# Designing a minibinder against a glutaredoxin family protein

The surface this binder covers is a group of strands, with a neighboring helix and several loops, on a glutaredoxin family protein from an Actinomycetota bacterium. The binder is a helical protein of 92 residues. All structures and binding outcomes here are computed predictions, not laboratory measurements.

Target sequence: MGTTPPVTVYSLTTCGWSRKAKDYFRQRGIEAFVIEYDTAGPALQQKMSAEMRKEGADGFPFVRIGGRVVKGYDPAAYDRLLRGA

Starting binder: PAAALGANPAADRFIEKMIRAVELLLRGEDAERPAERVLGRRNARRFIREIRRLRRRGISEREAMRILAELMGNAPVLEAALEEYLERRRRQ

Modelled complex:
Amino acid sequence: MGTTPPVTVYSLTTCGWSRKAKDYFRQRGIEAFVIEYDTAGPALQQKMSAEMRKEGADGFPFVRIGGRVVKGYDPAAYDRLLRGA
Amino acid sequence: PAAALGANPAADRFIEKMIRAVELLLRGEDAERPAERVLGRRNARRFIREIRRLRRRGISEREAMRILAELMGNAPVLEAALEEYLERRRRQ
Repeated sequence: MGTTPPVTVYSLTTCGWSRKAKDYFRQRGIEAFVIEYDTAGPALQQKMSAEMRKEGADGFPFVRIGGRVVKGYDPAAYDRLLRGA
Repeated sequence: PAAALGANPAADRFIEKMIRAVELLLRGEDAERPAERVLGRRNARRFIREIRRLRRRGISEREAMRILAELMGNAPVLEAALEEYLERRRRQ
């Protein structure tokens, strides 16, 4: 049995694609660290924005699997990274 | 429309699991499953080994959470989320 890498999802509560990403991990029994950007306080938003900008992202969902970033809802990319890329 | 700024139930649930794992380790208890759920198996073993070593020198819960955040790969965000969580808990 392999191990799941850590997963983080930056999400907007009003974004359908963010919901799809959260559902993707939940359906697979993967406990993702989900942070909703639109309800975060200013300091947290600033840190999230800074990380996303550093990775060249400007939208949601923003997904980190292990050390790799996937911008947007891309289940094929999620599959590849979870399989042990 | 007044949003509930600082409300992040999913983030809070995950942070609570991280705190639980840290509390078990600082008490010298088995934290393998709780740590695996947040870090994955490899990083959890690394984390447990390091915290047990550092615990002998009296590290704080905050210091242990910082190490956990570094293993997650997004420490500044995790630290800010933790601060928001702790502020809400203090107000309660």

Each candidate makes replacements in the running best, which is initially the starting binder.

## The edges of the interface

What follows from L5G+R41P, when binder Leu5 only brushes target Thr39 and Ala40, and binder Arg41 rests against target Thr3?

The candidate is expected to bind about as well as the start and is not kept. Gly5 remains a marginal contact and Pro41 still meets target Thr3, suggesting that neither original side chain contributes much.

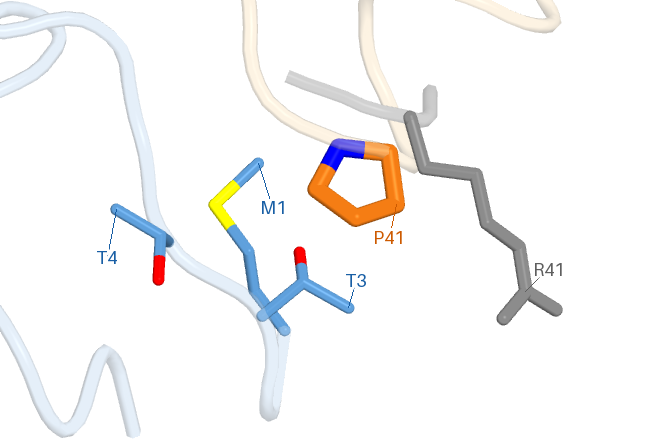
R41P near target Met1, Thr3 and Thr4, with the old side chain gray, the new one orange and target residues blue. The close-ups each come from a single predicted structure, whose polar contacts are dashed; the text follows the consensus of the predictions, so the two can differ.

Binder Gly6 shares a backbone hydrogen bond with target Thr39, and binder Ala80 touches target Leu44. How does G6S+A80L fare?

Predicted binding hardly moves, so the running best stands. Leu80 spreads over target Ala43, Leu44 and Lys47, but Ser6 loses the bond and several contacts around target Val34 disappear. Gains and losses may cancel.

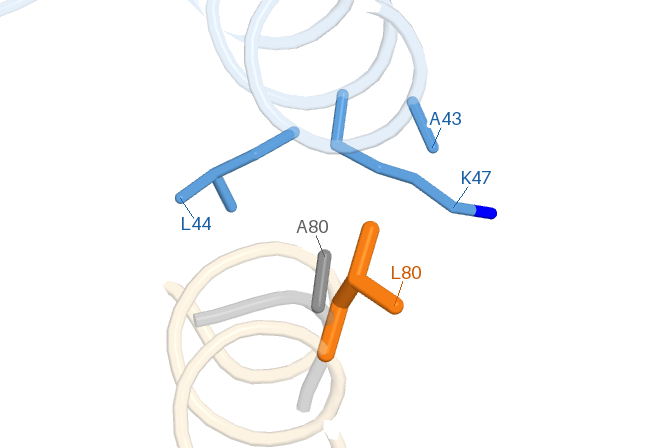
A80L beside target Ala43, Leu44 and Lys47.

## The strand around target Phe33

What does F14G+G73Q do, given that binder Phe14 covers target Glu31, Ala32 and Phe33, while binder Gly73 grazes target Arg64?

This candidate is expected to be a weaker binder and is dropped. Gly14 scarcely reaches target Phe33, Gln73 adds only glancing contacts, and binder Met72 leaves target Pro6 and Phe33. Removing the ring plausibly loosens a hydrophobic cluster, though Gln73 may share responsibility.

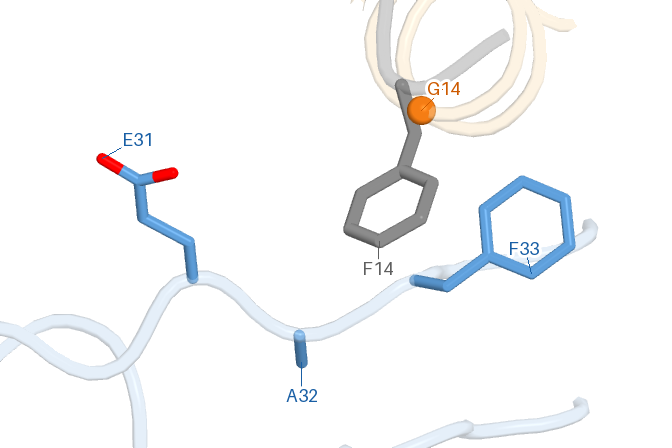
F14G opposite target Glu31, Ala32 and Phe33.

F14L+L78Y replaces that same ring along with binder Leu78, another neighbor of target Phe33. What is the result?

A weaker binder is expected, and the start remains the running best. Leu14 keeps only target Phe33, and binder Lys17 stops packing against target Glu31. Tyr78 adds hydrogen bonds to target Thr8 and Arg64, which apparently cannot offset the lost coverage or its own bulk.

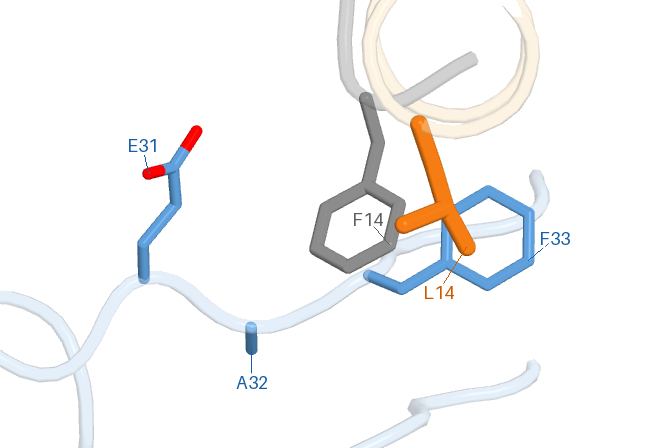
F14L with target Glu31, Ala32 and Phe33.

Binder Asn8 hydrogen-bonds to target Thr39 and the backbone of target Glu36, while binder Ala10 lies against target Val34. What comes of N8R+A10P?

Expected binding is about the same, and neither replacement is retained. Arg8 finds no lasting partner, whereas Pro10 touches target Val34 and Glu36. Either the Asn8 bonds are dispensable or proline, often comfortable at the start of a helix, compensates.

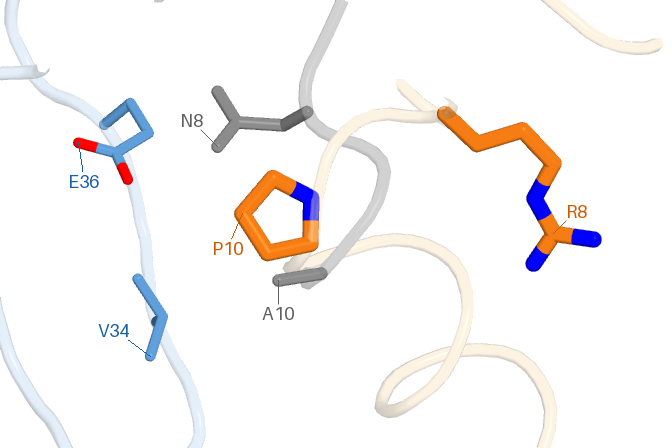
N8R+A10P near target Val34 and Glu36, with the old binder overlaid on the new pose.

## The target helix and adjoining strands

Binder Ala81 and Glu84 both contact target Leu44, and Glu84 also hydrogen-bonds to the backbone of target Gly41. How does A81H+E84Y compare?

It is expected to be a much weaker binder and is discarded. His81 reaches target Ile35 as well as Leu44, but Tyr84 has no stable contact, and binder Ile15 and Met72 come off target Phe33. Bulk at position 81 may pry the surfaces apart, or the lost hydrogen bond may matter.

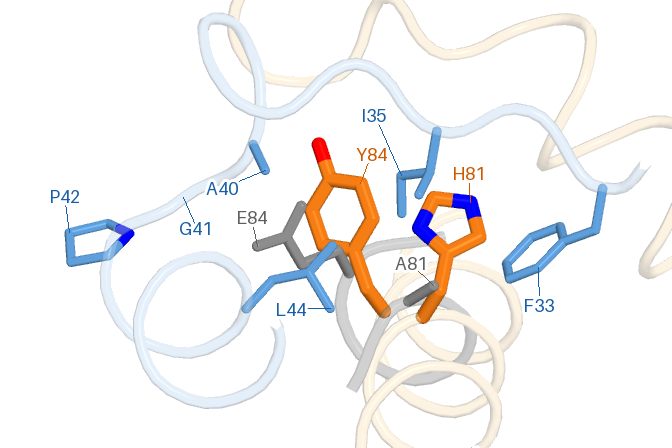
A81H+E84Y among target Phe33, Ile35, Gly41 and Leu44.

What happens with N74Q+L78W, where binder Asn74 hydrogen-bonds to target Thr8 and binder Leu78 leans on target Phe33?

The prediction is a weaker binder, leaving the running best unchanged. Gln74 bonds to target Thr8, Tyr10 and Glu51, and Trp78 still meets target Phe33, but binder Met72 loses that ring. As with tyrosine, a large residue at position 78 may crowd its neighbors despite the added hydrogen bonds.

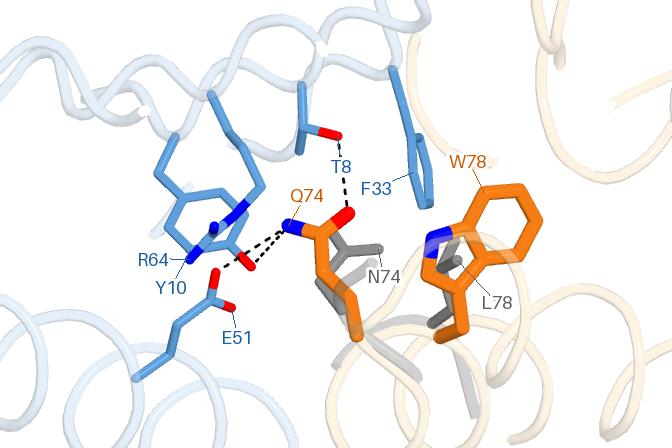
N74Q+L78W facing target Thr8, Tyr10, Phe33, Glu51 and Arg64.

N8L+A81I replaces binder Asn8, bonded to target Glu36 and Thr39, and binder Ala81, set against target Leu44. What follows?

A much weaker binder is expected, so the pair is set aside. The binder cannot be placed reliably, leaving its contacts unknown. Since Asn8 is replaced without harm in an earlier candidate, suspicion falls on bulk at position 81, although leucine could behave differently from arginine.

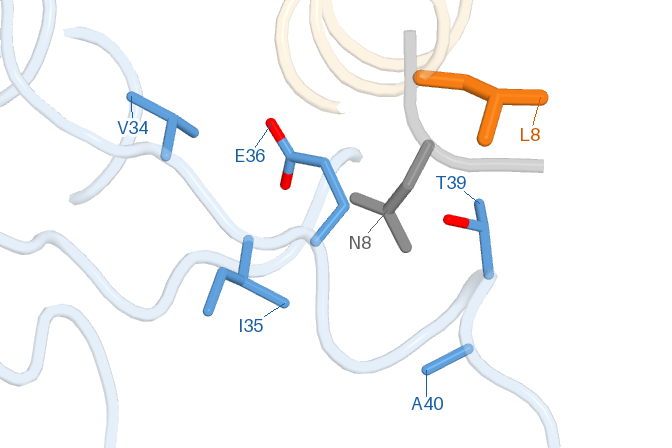
N8L near target Val34, Glu36 and Thr39.

Binder Asn43 just reaches target Pro6, and binder Pro76 skims target Lys47. What is the effect of N43R+P76E?

This candidate is expected to be a stronger binder and becomes the running best. Arg43 settles against target Pro6, and Glu76 forms a salt bridge with target Lys47. Longer side chains seem to turn near misses into useful contacts, though their separate contributions are unknown.

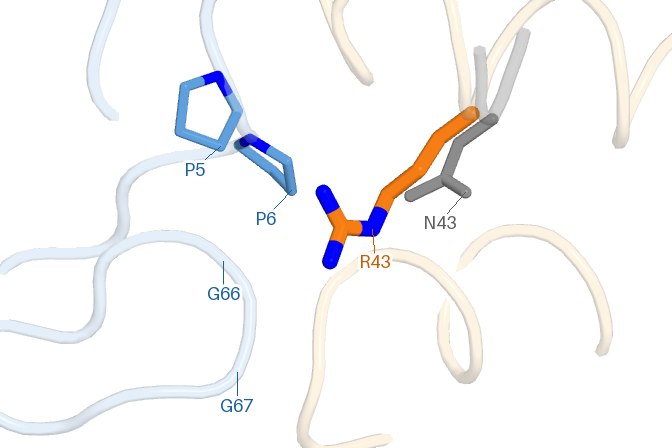
N43R beside target Pro5, Pro6, Gly66 and Gly67.

How does E61A+L78A fare, when binder Glu61 has no regular target partner and binder Leu78 sits against target Phe33?

Here the expectation is a stronger binder, and both replacements join the running best. Ala61 also lacks a partner and Ala78 only grazes target Phe33, so contacts do not explain the gain. Relief of crowding would fit the tyrosine and tryptophan results at position 78, but E61A may contribute.

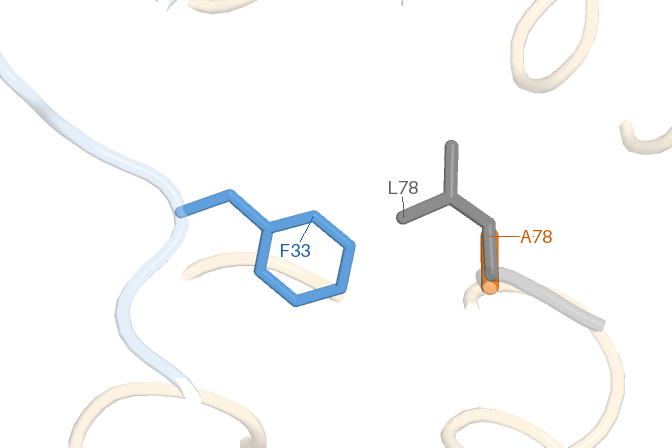
L78A next to target Phe33.

## Charged partners and flanking loops

In the running best, binder Phe14 covers target Ala32 and Phe33, and binder Lys17 both packs against target Glu31 and forms a salt bridge with it. What does F14L+K17R do?

The result is expected to be a much weaker binder and is not carried forward. Leu14 touches only target Phe33, Arg17 keeps the bridge without the packing, and binder Met72 loses target Pro6. Every candidate lacking Phe14 suffers, which suggests the ring matters, though none changes it alone.

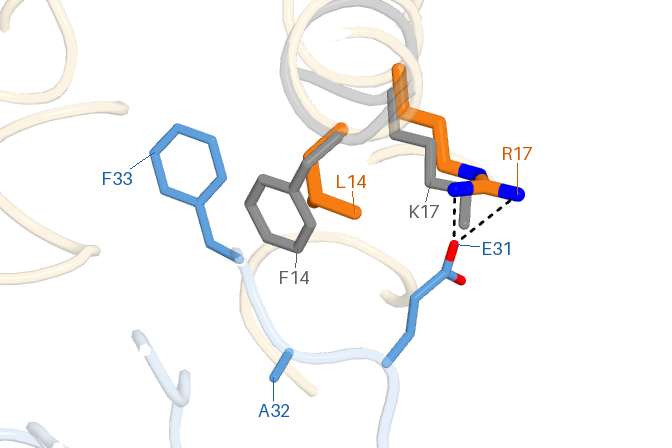
F14L+K17R against target Glu31, Ala32 and Phe33.

Binder Arg37 lightly touches target Glu31, and binder Glu76 pairs with target Lys47. What about R37V+E76D?

Little change in binding is predicted, and the running best holds. The shorter Asp76 gives up the salt bridge, while binder Val37 and Phe14 gain packing against target Glu31. These may balance, or the bridge may be worth little.

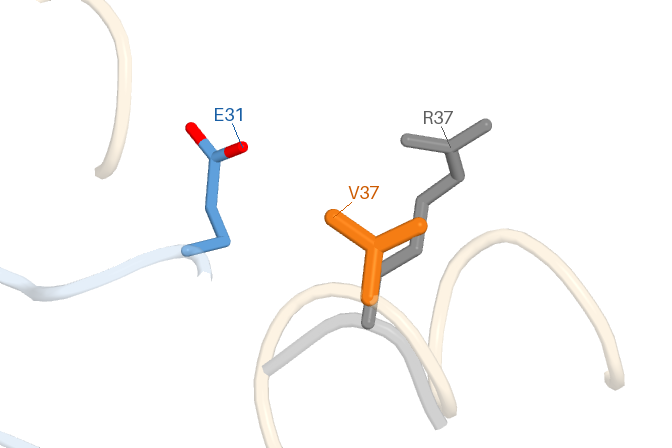
R37V beside target Glu31.

What comes of A7S+E79G, where the backbone of binder Ala7 hydrogen-bonds to target Thr39 and binder Glu79 makes no consistent contact?

An equally good binder, more or less, is expected, and the pair is not adopted. Ser7 adds a backbone bond to target Thr39 as binder Asn8 loses its own, perhaps an even exchange. Gly79 remains unengaged.

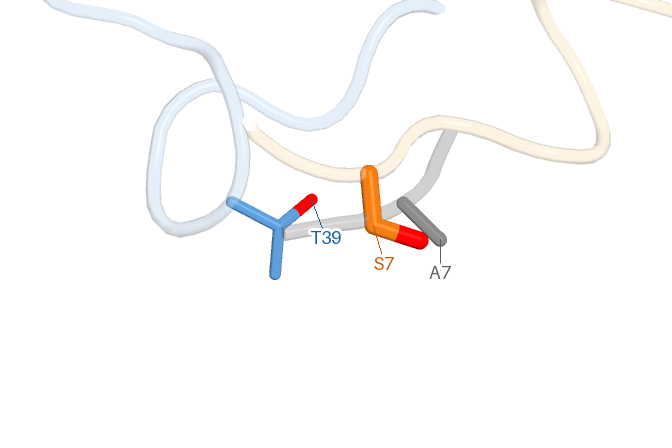
A7S next to target Thr39.

Binder Arg41 now only brushes the target's first three residues, while binder Met72 spans target Pro6 and Phe33. How does R41W+M72L compare?

It is expected to be a far weaker binder and is rejected. Trp41 lies against target Thr3, and Leu72 keeps target Phe33 but loses Pro6. Branched leucine probably lacks methionine's reach, although the large tryptophan could also be disruptive.

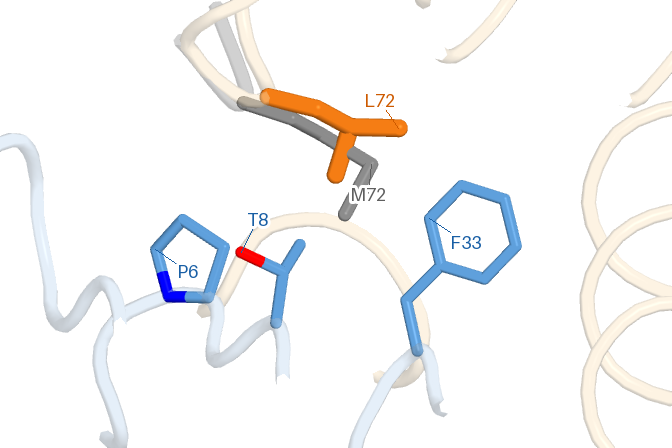
M72L with target Pro6, Thr8 and Phe33.

## Along the binder's C-terminal helix

Binder Leu5 has no persistent contact, while binder Val77 nestles among target Tyr10, Lys47 and Met48. What follows from L5Y+V77E?

Much weaker binding is predicted, so the running best stays. No dependable arrangement of the complex emerges. Burying a charge in the largely nonpolar site around position 77 is a likely cause, but an effect of Tyr5 cannot be excluded.

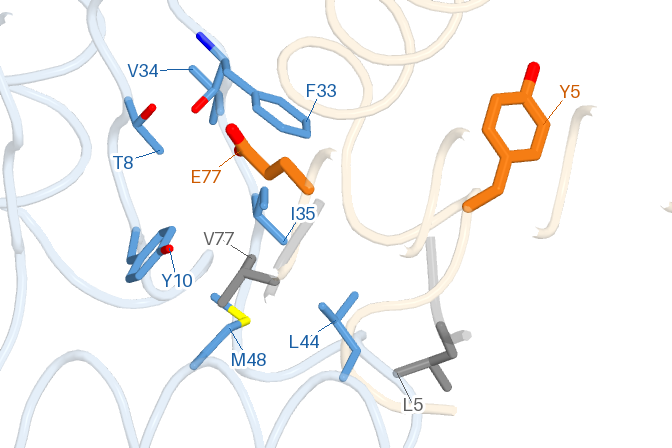
L5Y+V77E overlaid on the earlier design's pose, with target Tyr10, Phe33, Leu44 and Met48.

What happens with K17D+E84K, given that binder Lys17 pairs with target Glu31, and binder Glu84 contacts target Gly41 and Leu44?

This candidate is expected to be a much weaker binder and is not kept. Its placement is too uncertain to assign contacts. Asp17 may repel target Glu31, and Lys84 cannot accept a backbone hydrogen bond as glutamate can, so either charge reversal could be responsible.

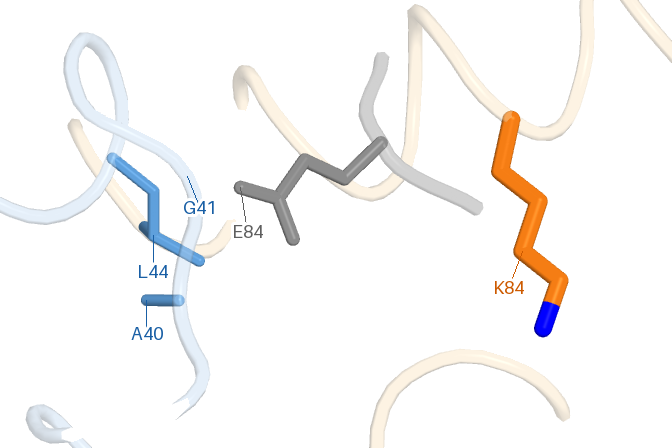
E84K overlaid on the earlier design's pose, near target Ala40, Gly41 and Leu44.

## The whole interface

The best design overall carries N43R+E61A+P76E+L78A. It is expected to be a stronger binder than the start, and its interface is modelled with confidence.

Final binder: PAAALGANPAADRFIEKMIRAVELLLRGEDAERPAERVLGRRRARRFIREIRRLRRRGISAREAMRILAELMGNAEVAEAALEEYLERRRRQ

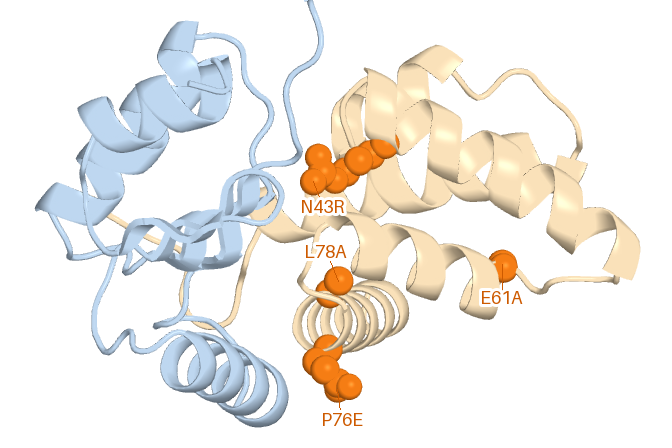
The final complex, with the target pale blue, the binder pale orange and side chains that differ from the start as orange spheres.

The predictions favor hydrophobic cover for target Phe33, supplied by an aromatic ring at binder position 14, Ile15 and a long, flexible Met72. Against the target helix, they favor nonpolar Val77 and a small residue at binder position 81. Alanine also appears to suit position 78.

Around this core, they favor binder Lys17 opposite target Glu31 and binder Glu84 at the backbone of target Gly41. Binder Arg43 and Glu76, reaching target Pro6 and Lys47, help as a pair. The binder's opening loop is generally more tolerant.

Because replacements come in pairs, each positional preference is an inference. On that basis, the predictions argue against removing the ring at binder position 14, shortening Met72, adding bulk at 78 or 81, burying a charge at 77, and reversing the charges at 17 and 84.